# Mutational analysis of a minibinder against an NTF2 domain

The binder covered a surface of helices, strands and loops on an NTF2 domain-containing protein from Acytosteliaceae, where a largely hydrophobic patch was bordered by polar residues. All structures and binding effects were computed, not measured.

Target sequence: MFNITSTTSTNGKDKDKEEANFKKQMDNVYLTSQTAEAFVKDNYYNFLDNDRSKLLRLYKENSMVLWNGTELRGLEKIEGLYRELPPTVHKVECYDAQYILGTNQQVTSMMITVSGKVTLAGQVTHQFQQTLVLTKDPVNQNFYLGNDCMRLTSTCT

Starting minibinder, 63 residues: MSFDKYTERQMQILLKILFAVGDYEAYIEQYARARSDEERREYARKARETWEEIKRLMRELAQ

Predicted structure:
């Protein structure tokens, strides 16, 4: 619980409401910042580097992956990618997250951009950029990766 | 270890909260922009419902 109760209880209904709203806004910003970071670092890249069976749970049949120029649609193709991909170690250097709004001004997705370095098979280190799109499944209300686009930028001309 | 802080269930609840906060902020913005009392009341209602959902999700996370 991040809210702090005001000690001036008798005269301050408008002041108490203002303080509660400010604390609420600060708590929400802090929680959402930690959530985006945890998803990127503790879920996506931790799973990709250490437990790809858990990574695969982040995708659905309608997911689309663009992996260093190769388009992969659906779970069979995405599983095939991660089965054949060499072991990876990612160092996330920065990331950004932005809500995507629909026609009714409701959040439909979150776009997450990541840049950093990835070492393949313990041998070769590349710079990379990746875009992840978190999408809500309308059937079960859980979140999954609708889109995942990775580019090894150090190999671009 | 602390790097696996959240179960799959907990992460889904956190993501639901993250998206609901975005919805709440969007409804507050639309409330500020509303051109009629009807529109203003509708966005105020949506914002309140969303805030109650956020509180419910936070309680669920704590279980």
């Amino acid at each position: 619980m991040f809210n702090i109760t005001s000690t001036t209880s008798t005269n301050g209904k408008d002041k108490d409401k203002e303080e509660a709203n400010f604390k609420k806004q600060m708590d929400n910003v802090y929680l959402t910042s930690q959530t985006a970071e945890a998803f990127v670092k503790d879920n996506y890249y931790n799973f990709l580097d250490n437990d790809r069976s858990k990574l695969l749970r982040l995708y659905k049949e309608n997911s689309m992956v663009l992996w260093n120029g190769t388009e992969l649609r659906g779970l069979e193709k995405i599983e095939g990618l991660y089965r054949e991909l060499p072991p990876t170690v990612h160092k996330v250097e920065c990331y950004d997250a932005q809500y995507i709004l629909g026609t009714n001004q409701q959040v439909t997705s979150m776009m997450i951009t990541v840049s950093g370095k990835v070492t393949l098979a313990g041998q070769v280190t590349h710079q990379f950029q990746q875009t992840l799109v978190l999408t809500k499944d309308p059937v079960n209300q859980n979140f999954y990766l609708g889109n995942d686009c990775m580019r090894l930028t150090s190999t671009c001309t | 270890m602390s790097f696996d802080k959240y179960t799959e269930r907990q992460m889904q609840i956190l993501l639901k909260i993250l998206f609901a906060v975005g919805d709440y902020e969007a409804y507050i913005e639309q409330y500020a922009r509303a051109r009629s009392d009807e529109e203003r009341r509708e966005y105020a209602r949506k914002a309140r419902e969303t805030w109650e959902e956020i509180k419910r999700l936070m309680r669920e996370l704590a279980q």

The binder's first helix supplied most of the starting interface, laying Met11, Leu15, Leu18 and Phe19 against the patch. Each mutant was built on the best design so far, called the incumbent, and compared with it. Mutations were carried forward only when their mutant became the incumbent.

## Phe3 to Gln and Met11 to Ser

Phe3, in the binder's opening loop, had no stable contact, while Met11 rested against target Ala38, Phe39 and Asn43. The mutant's predicted interaction lost much strength against the starting design. Gln3 stayed free, and Ser11 made only a hydrogen bond to target Asn43 in a shifted pose. Serine was probably too short to replace methionine's packing.

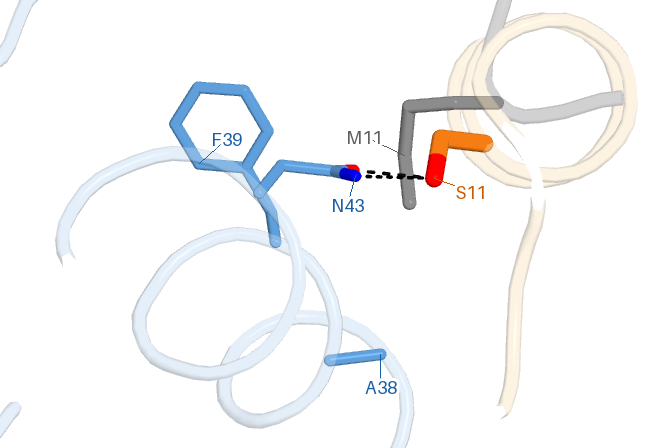
Met11 to Ser, with the old side chain in gray, the new in orange, and target Ala38, Phe39 and Asn43 in blue. The close-ups each come from a single predicted structure, whose polar contacts are dashed; the text follows the consensus of the predictions, so the two can differ.

## Phe3 to Leu and Val21 to Thr

Phe3 lacked a partner, and Val21, in the first helix, touched target Thr32. With these mutations in place, the target was predicted to be engaged far worse than by the incumbent. No reliable pose emerged, so contacts could not explain the loss.

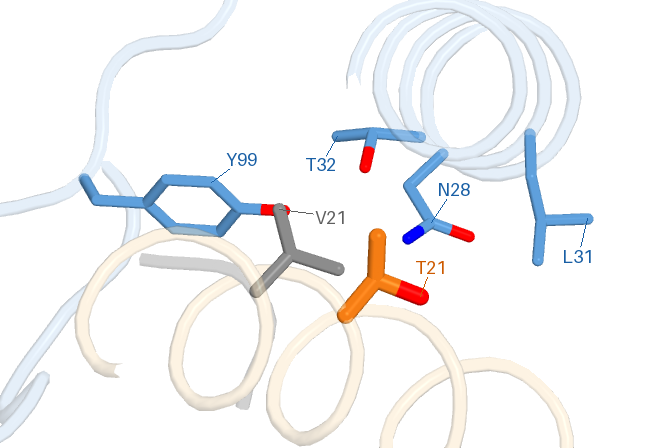
Val21 to Thr, with target Asn28, Leu31, Thr32 and Tyr99.

## Lys16 to Thr and Tyr24 to Glu

In the first helix, Lys16 lay against target Gln141 and Phe143, while Tyr24 had no lasting contact. The mutant's modelled interface bound worse. Thr16 only grazed target Phe143, and the lost packing may have outweighed a new salt bridge from Glu24 to target Lys24.

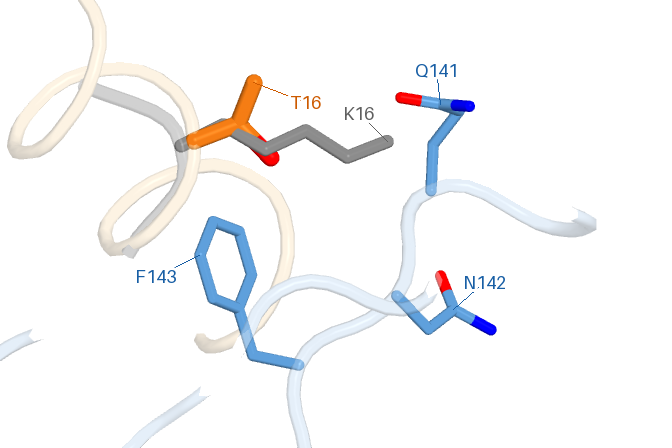
Lys16 to Thr, with target Gln141, Asn142 and Phe143.

## Lys16 to His and Leu18 to Asn

Lys16 touched target Gln141 and Phe143, and Leu18 nestled among target Thr32, Thr35, Tyr99 and Met110. The pair was computed to reduce affinity. His16 kept both partners, whereas Asn18 hydrogen-bonded to target Thr35 but gave up packing against Thr32 and Tyr99. A polar amide in leucine's place was the likelier cause.

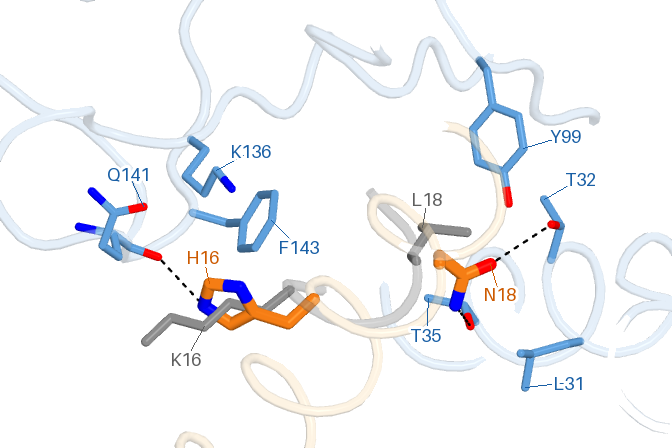
Leu18 to Asn and Lys16 to His, with target Thr35, Tyr99, Gln141 and Phe143.

## Glu8 to Asp and Ala26 to Ser

Glu8, early in the first helix, formed a salt bridge with target Arg57, and Ala26, further along, brushed target Gln105. The mutations likely made a tighter binder, according to the prediction, and this mutant became the incumbent. Asp8 preserved the bridge, and Ser26 hydrogen-bonded to the backbone of target Gln105. The pose shifted, bringing binder Tyr24 and Glu25 against target Met26. The added hydroxyl plausibly secured the target's loop, although neither mutation was tested alone.

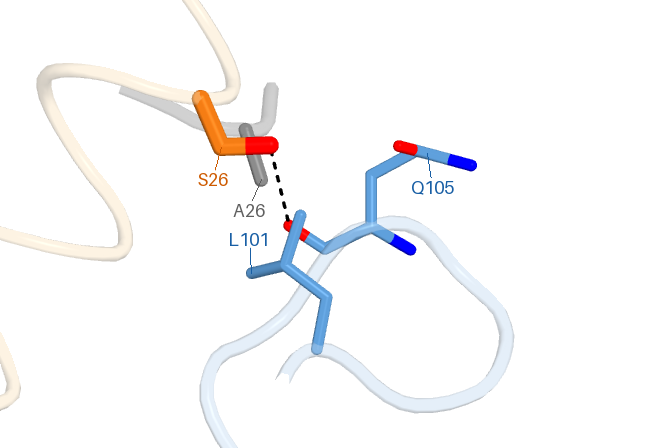
Ala26 to Ser, with target Leu101 and Gln105.

## Asp4 to Tyr and Lys5 to Leu

In the new incumbent's opening loop, Asp4 formed a salt bridge with target Lys54, and Lys5 skimmed target Asp42. Predicted binding suffered with these mutations. Neither replacement held a contact, suggesting that this polar edge of the target was better served by charged residues.

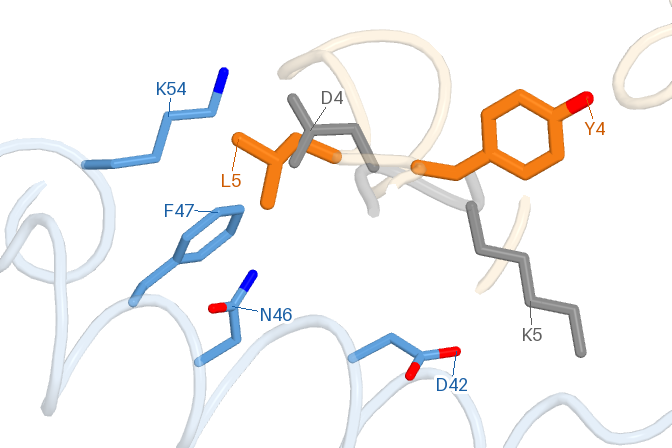
Asp4 to Tyr and Lys5 to Leu, with target Asp42, Asn46 and Lys54.

## Tyr6 to Asn and Glu25 to Trp

Loop residue Tyr6 covered target Ala38, and Glu25, in the first helix, leaned on target Met26. The computed interaction lost strength against the incumbent. Trp25 reached target Tyr30 as well as Met26, but Asn6 made no stable contact, and binder Met11 slid toward target Phe47 and Leu58. Uncovering target Ala38 may have cost more than the tryptophan added.

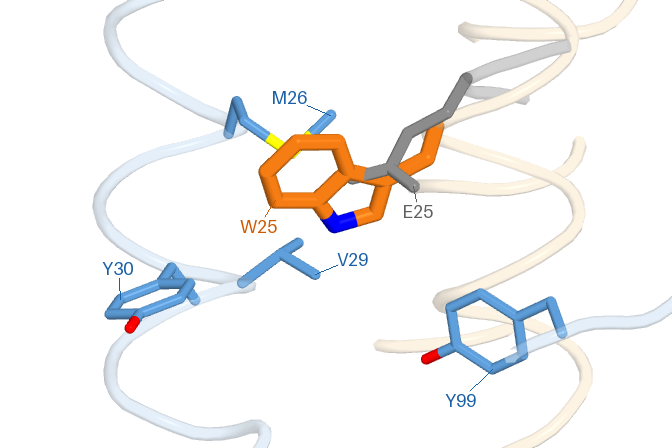
Glu25 to Trp, with target Met26, Val29, Tyr30 and Tyr99.

## Ser2 to Asp and Ile54 to Trp

Ser2, in the loop, lightly touched target Asn46 and Asn50, and Ile54, in the second helix, grazed target Val29. With both replaced, the modelled target was engaged worse than by the incumbent. Asp2 was free, while Trp54 pressed against target Val29 and hydrogen-bonded to Ser33. Binder Tyr6, Met11 and Leu18 each lost a contact, so the bulky indole may have unsettled existing packing.

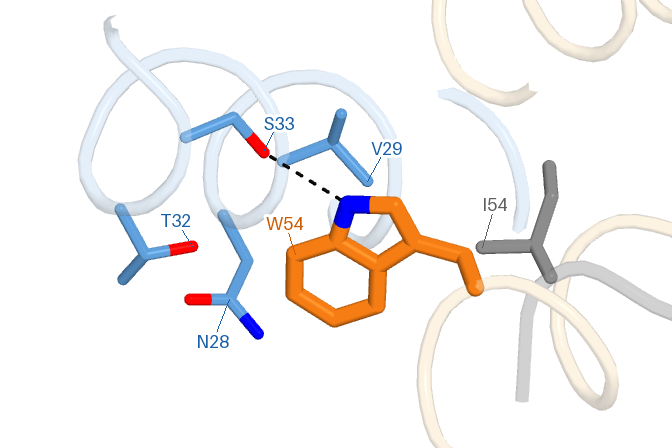
Ile54 to Trp, with target Asn28, Val29, Thr32 and Ser33.

## Leu15 to Phe and Phe19 to Glu

Leu15 sat against target Phe143, which Phe19 also contacted, along with target Val107, Ser109, Met110 and Leu134. For this mutant, the interface was predicted to bind far worse. The binder could not be placed with confidence. Putting a carboxylate in a hydrophobic site was the probable cause, though extra bulk at position 15 could have contributed.

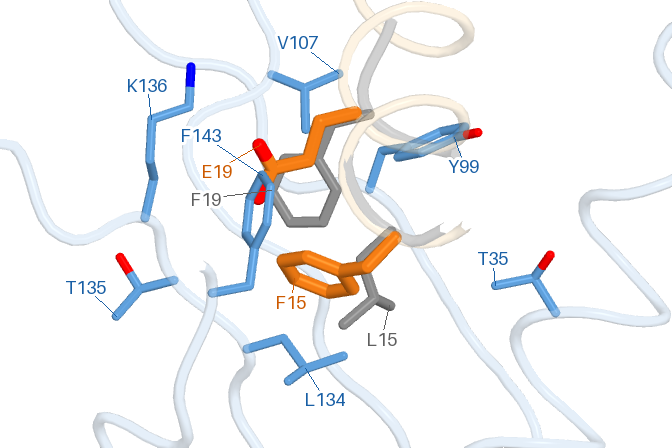
Phe19 to Glu and Leu15 to Phe, laid onto the earlier design's pose, with target Val107, Leu134 and Phe143.

## Glu25 to Gln and Met58 to Arg

Glu25 touched target Met26, and Met58, in the second helix, lay against target Leu31. The change was predicted to enhance affinity, and both mutations entered the incumbent. Gln25 only brushed target Tyr99, while Arg58 hydrogen-bonded to target Asn28. In the shifted pose, binder Leu14 and Ile17 covered target Leu31, and binder Gln12 met target Phe143. Some peripheral contacts disappeared, but closer seating of the first helix may have compensated. Neither mutation could be credited separately.

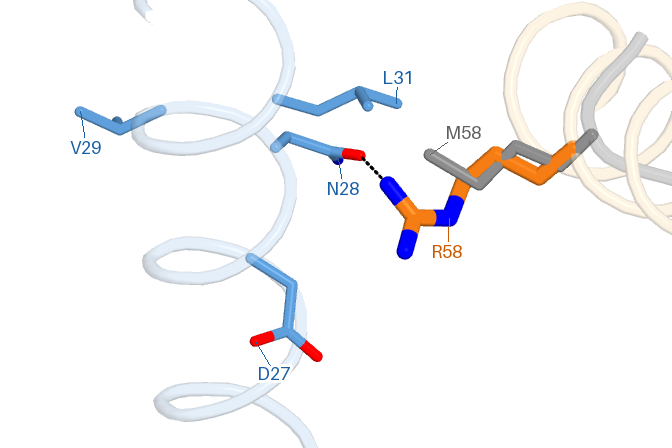
Met58 to Arg, with target Asp27, Asn28, Val29 and Leu31.

## Phe3 to Lys and Met11 to Leu

Phe3 now grazed target Asn46, and Met11 still spanned target Ala38, Phe39 and Asn43. These mutations were expected to make a looser binder than the incumbent. Lys3 found no partner, Leu11 lost target Ala38, and the pose shifted. Hydrophobicity alone seemed insufficient here, perhaps because branched leucine could not follow methionine's path.

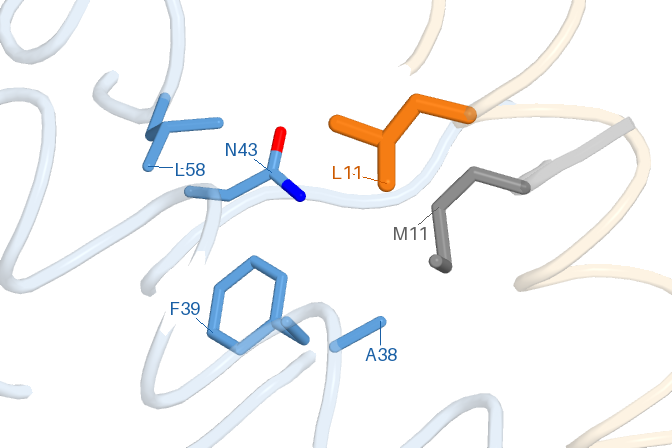
Met11 to Leu, with target Ala38, Phe39, Asn43 and Leu58.

## Asp23 to Thr and Ala32 to Gln

In the first helix, Asp23 touched target Gln106 and Val107 and hydrogen-bonded to the latter's backbone, while Ala32 had no partner. Computed binding suffered. As the pose moved, Thr23 made only faint contact with target Val107, as did Gln32 with target Gln25. Weaker anchoring of the target's loop probably contributed.

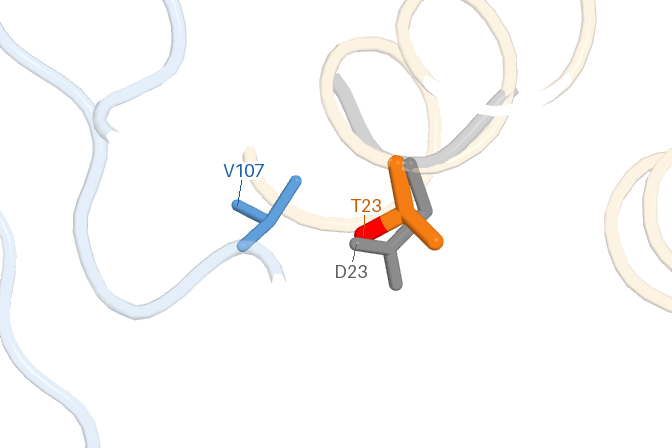
Asp23 to Thr, with target Val107 and the old binder laid onto the new pose.

## Leu18 to Thr and Arg58 to Asn

Leu18 lay among target Thr32, Thr35, Tyr99 and Met110, and Arg58 bonded to target Asn28. The mutant's predicted interaction lost strength against the incumbent. Thr18 hydrogen-bonded to target Thr35 but left Thr32 and Tyr99, and Asn58 switched to target Gln25. The shorter polar side chains apparently could not sustain the earlier pose.

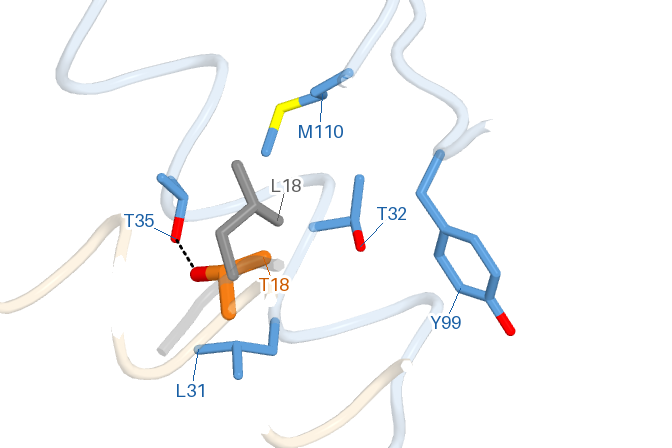
Leu18 to Thr, with target Thr32, Thr35, Tyr99 and Met110.

## Met11 to Ile and Gln30 to Leu

Met11 contacted target Ala38, Phe39 and Asn43, while Gln30, late in the first helix, touched target Gln105. With these mutations in place, predicted engagement of the target was far worse. Leu30 kept its partner, but Ile11 traded target Ala38 and Phe39 for Phe47 in a shifted pose. This again suggested that shape mattered at position 11.

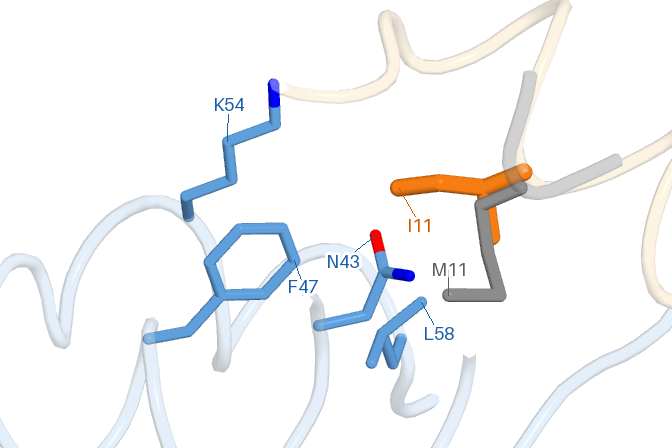
Met11 to Ile, with target Asn43, Phe47 and Leu58 and the old binder laid onto the new pose.

## Leu18 to Glu and Asp23 to Asn

Leu18 occupied its site between target Thr32, Thr35, Tyr99 and Met110, and Asp23 held target Gln106 and Val107. This mutant's modelled interface bound worse. Glu18 hydrogen-bonded to target Ser33 but lost Thr32 and Tyr99. Asn23 retained the backbone bond to target Val107 while losing Gln106. Charge in the leucine site was plausibly the greater liability.

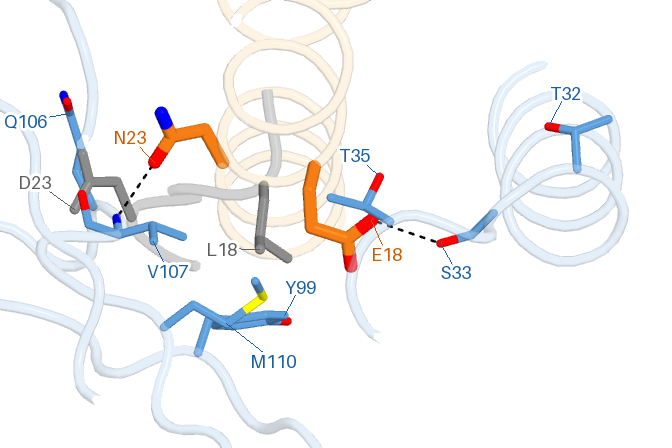
Leu18 to Glu and Asp23 to Asn, with target Ser33, Thr35, Val107 and Met110.

## Asp8 to Leu and Arg58 to Gln

Asp8 formed the salt bridge with target Arg57, and Arg58 the hydrogen bond with target Asn28. The change was computed to reduce affinity sharply. Leu8 settled against target Phe47, Gln58 held no contact, and the pose shifted. Removing polar anchors from both helices at once may explain the size of the loss.

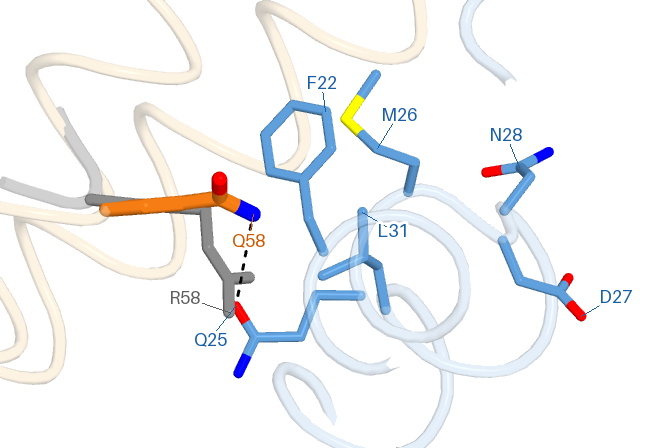
Arg58 to Gln, with target Gln25, Asp27, Asn28 and Leu31.

## Gln12 to Val and Gly22 to Val

In the first helix, Gln12 lay against target Asn142 and Phe143 and bonded to the latter's backbone, while the backbone of binder Gly22 bonded to target Tyr99. The mutations were predicted to make a far looser binder, and no dependable pose was found. Valine's side chain cannot form hydrogen bonds, and at position 22 it may have crowded target Tyr99.

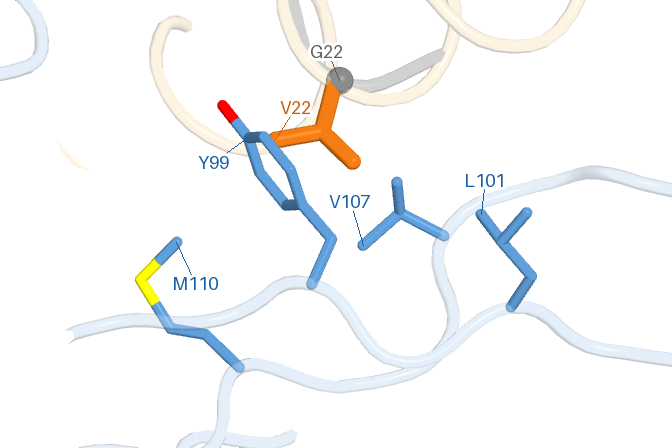
Gly22 to Val, laid onto the earlier design's pose, with target Tyr99, Leu101, Val107 and Met110.

## Met11 to Tyr and Leu18 to Gln

Met11 rested on target Ala38, Phe39 and Asn43, and Leu18 on target Thr32, Thr35, Tyr99 and Met110. With this pair, predicted binding suffered severely. Tyr11 touched only target Asn43, and Gln18 added a hydrogen bond to target Tyr99 but abandoned both threonines. Lost packing along the target's helix probably dominated.

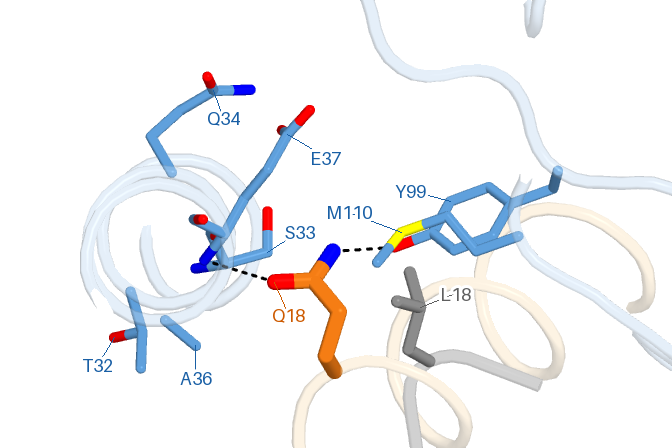
Leu18 to Gln, with target Thr32, Ser33, Tyr99 and Met110.

## Leu15 to Tyr and Phe19 to Val

Leu15 and Phe19 shared target Phe143, with Phe19 extending to target Val107, Ser109, Met110 and Leu134. The modelled interaction lost strength against the incumbent. The binder adopted a different pose, with Tyr15 against target Phe39 and Leu58, and Val19 touching only target Phe143. Valine was probably too small to stand in for the aromatic ring.

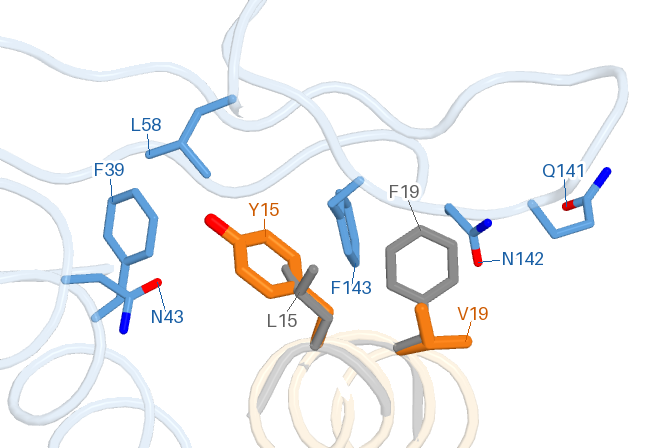
Phe19 to Val and Leu15 to Tyr, with target Phe39, Leu58 and Phe143 and the old binder laid onto the new pose.

## The resulting design and the target's preferences

The best design combined Glu8 to Asp, Glu25 to Gln, Ala26 to Ser and Met58 to Arg. It was predicted to bind far better than the start, and its interface was modelled with confidence.

Final sequence: MSFDKYTDRQMQILLKILFAVGDYQSYIEQYARARSDEERREYARKARETWEEIKRLRRELAQ

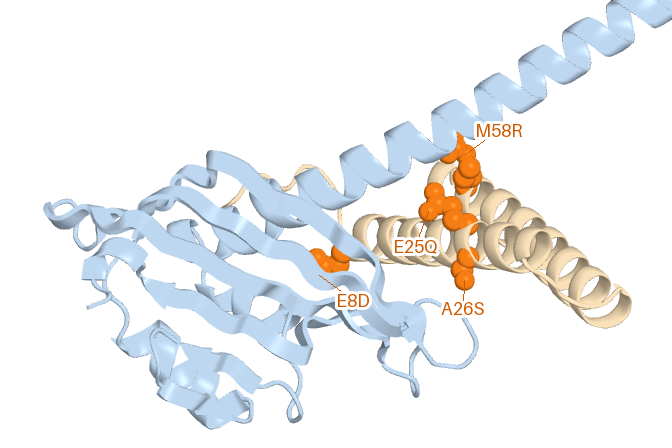
The whole final complex, with the target in pale blue, the binder in pale orange and side chains that differ from the start as orange spheres.

Because mutations came in pairs, preferences at single positions remained inferences. The predictions favored a hydrophobic face on the binder's first helix: flexible, unbranched methionine at 11 against target Ala38 and Phe39, leucine at 15 against target Phe143, leucine at 18 between target Thr32 and Tyr99, and phenylalanine at 19 across the target's strands. Alongside these, they favored glutamine at 12 to bond with the target's backbone, and glycine at 22 to leave room for target Tyr99.

Around that face, the predictions favored polar side chains with specific partners. These were aspartates at 4 and 8 for target Lys54 and Arg57, aspartate at 23 and serine at 26 for the backbone of target Val107 and Gln105, and a long hydrogen-bond donor, arginine, at 58 for target Asn28. They disfavored mutants with small, branched or aromatic residues at 11, polar residues at 18, a charged or small residue at 19, or tryptophans that added peripheral contacts while central packing was lost.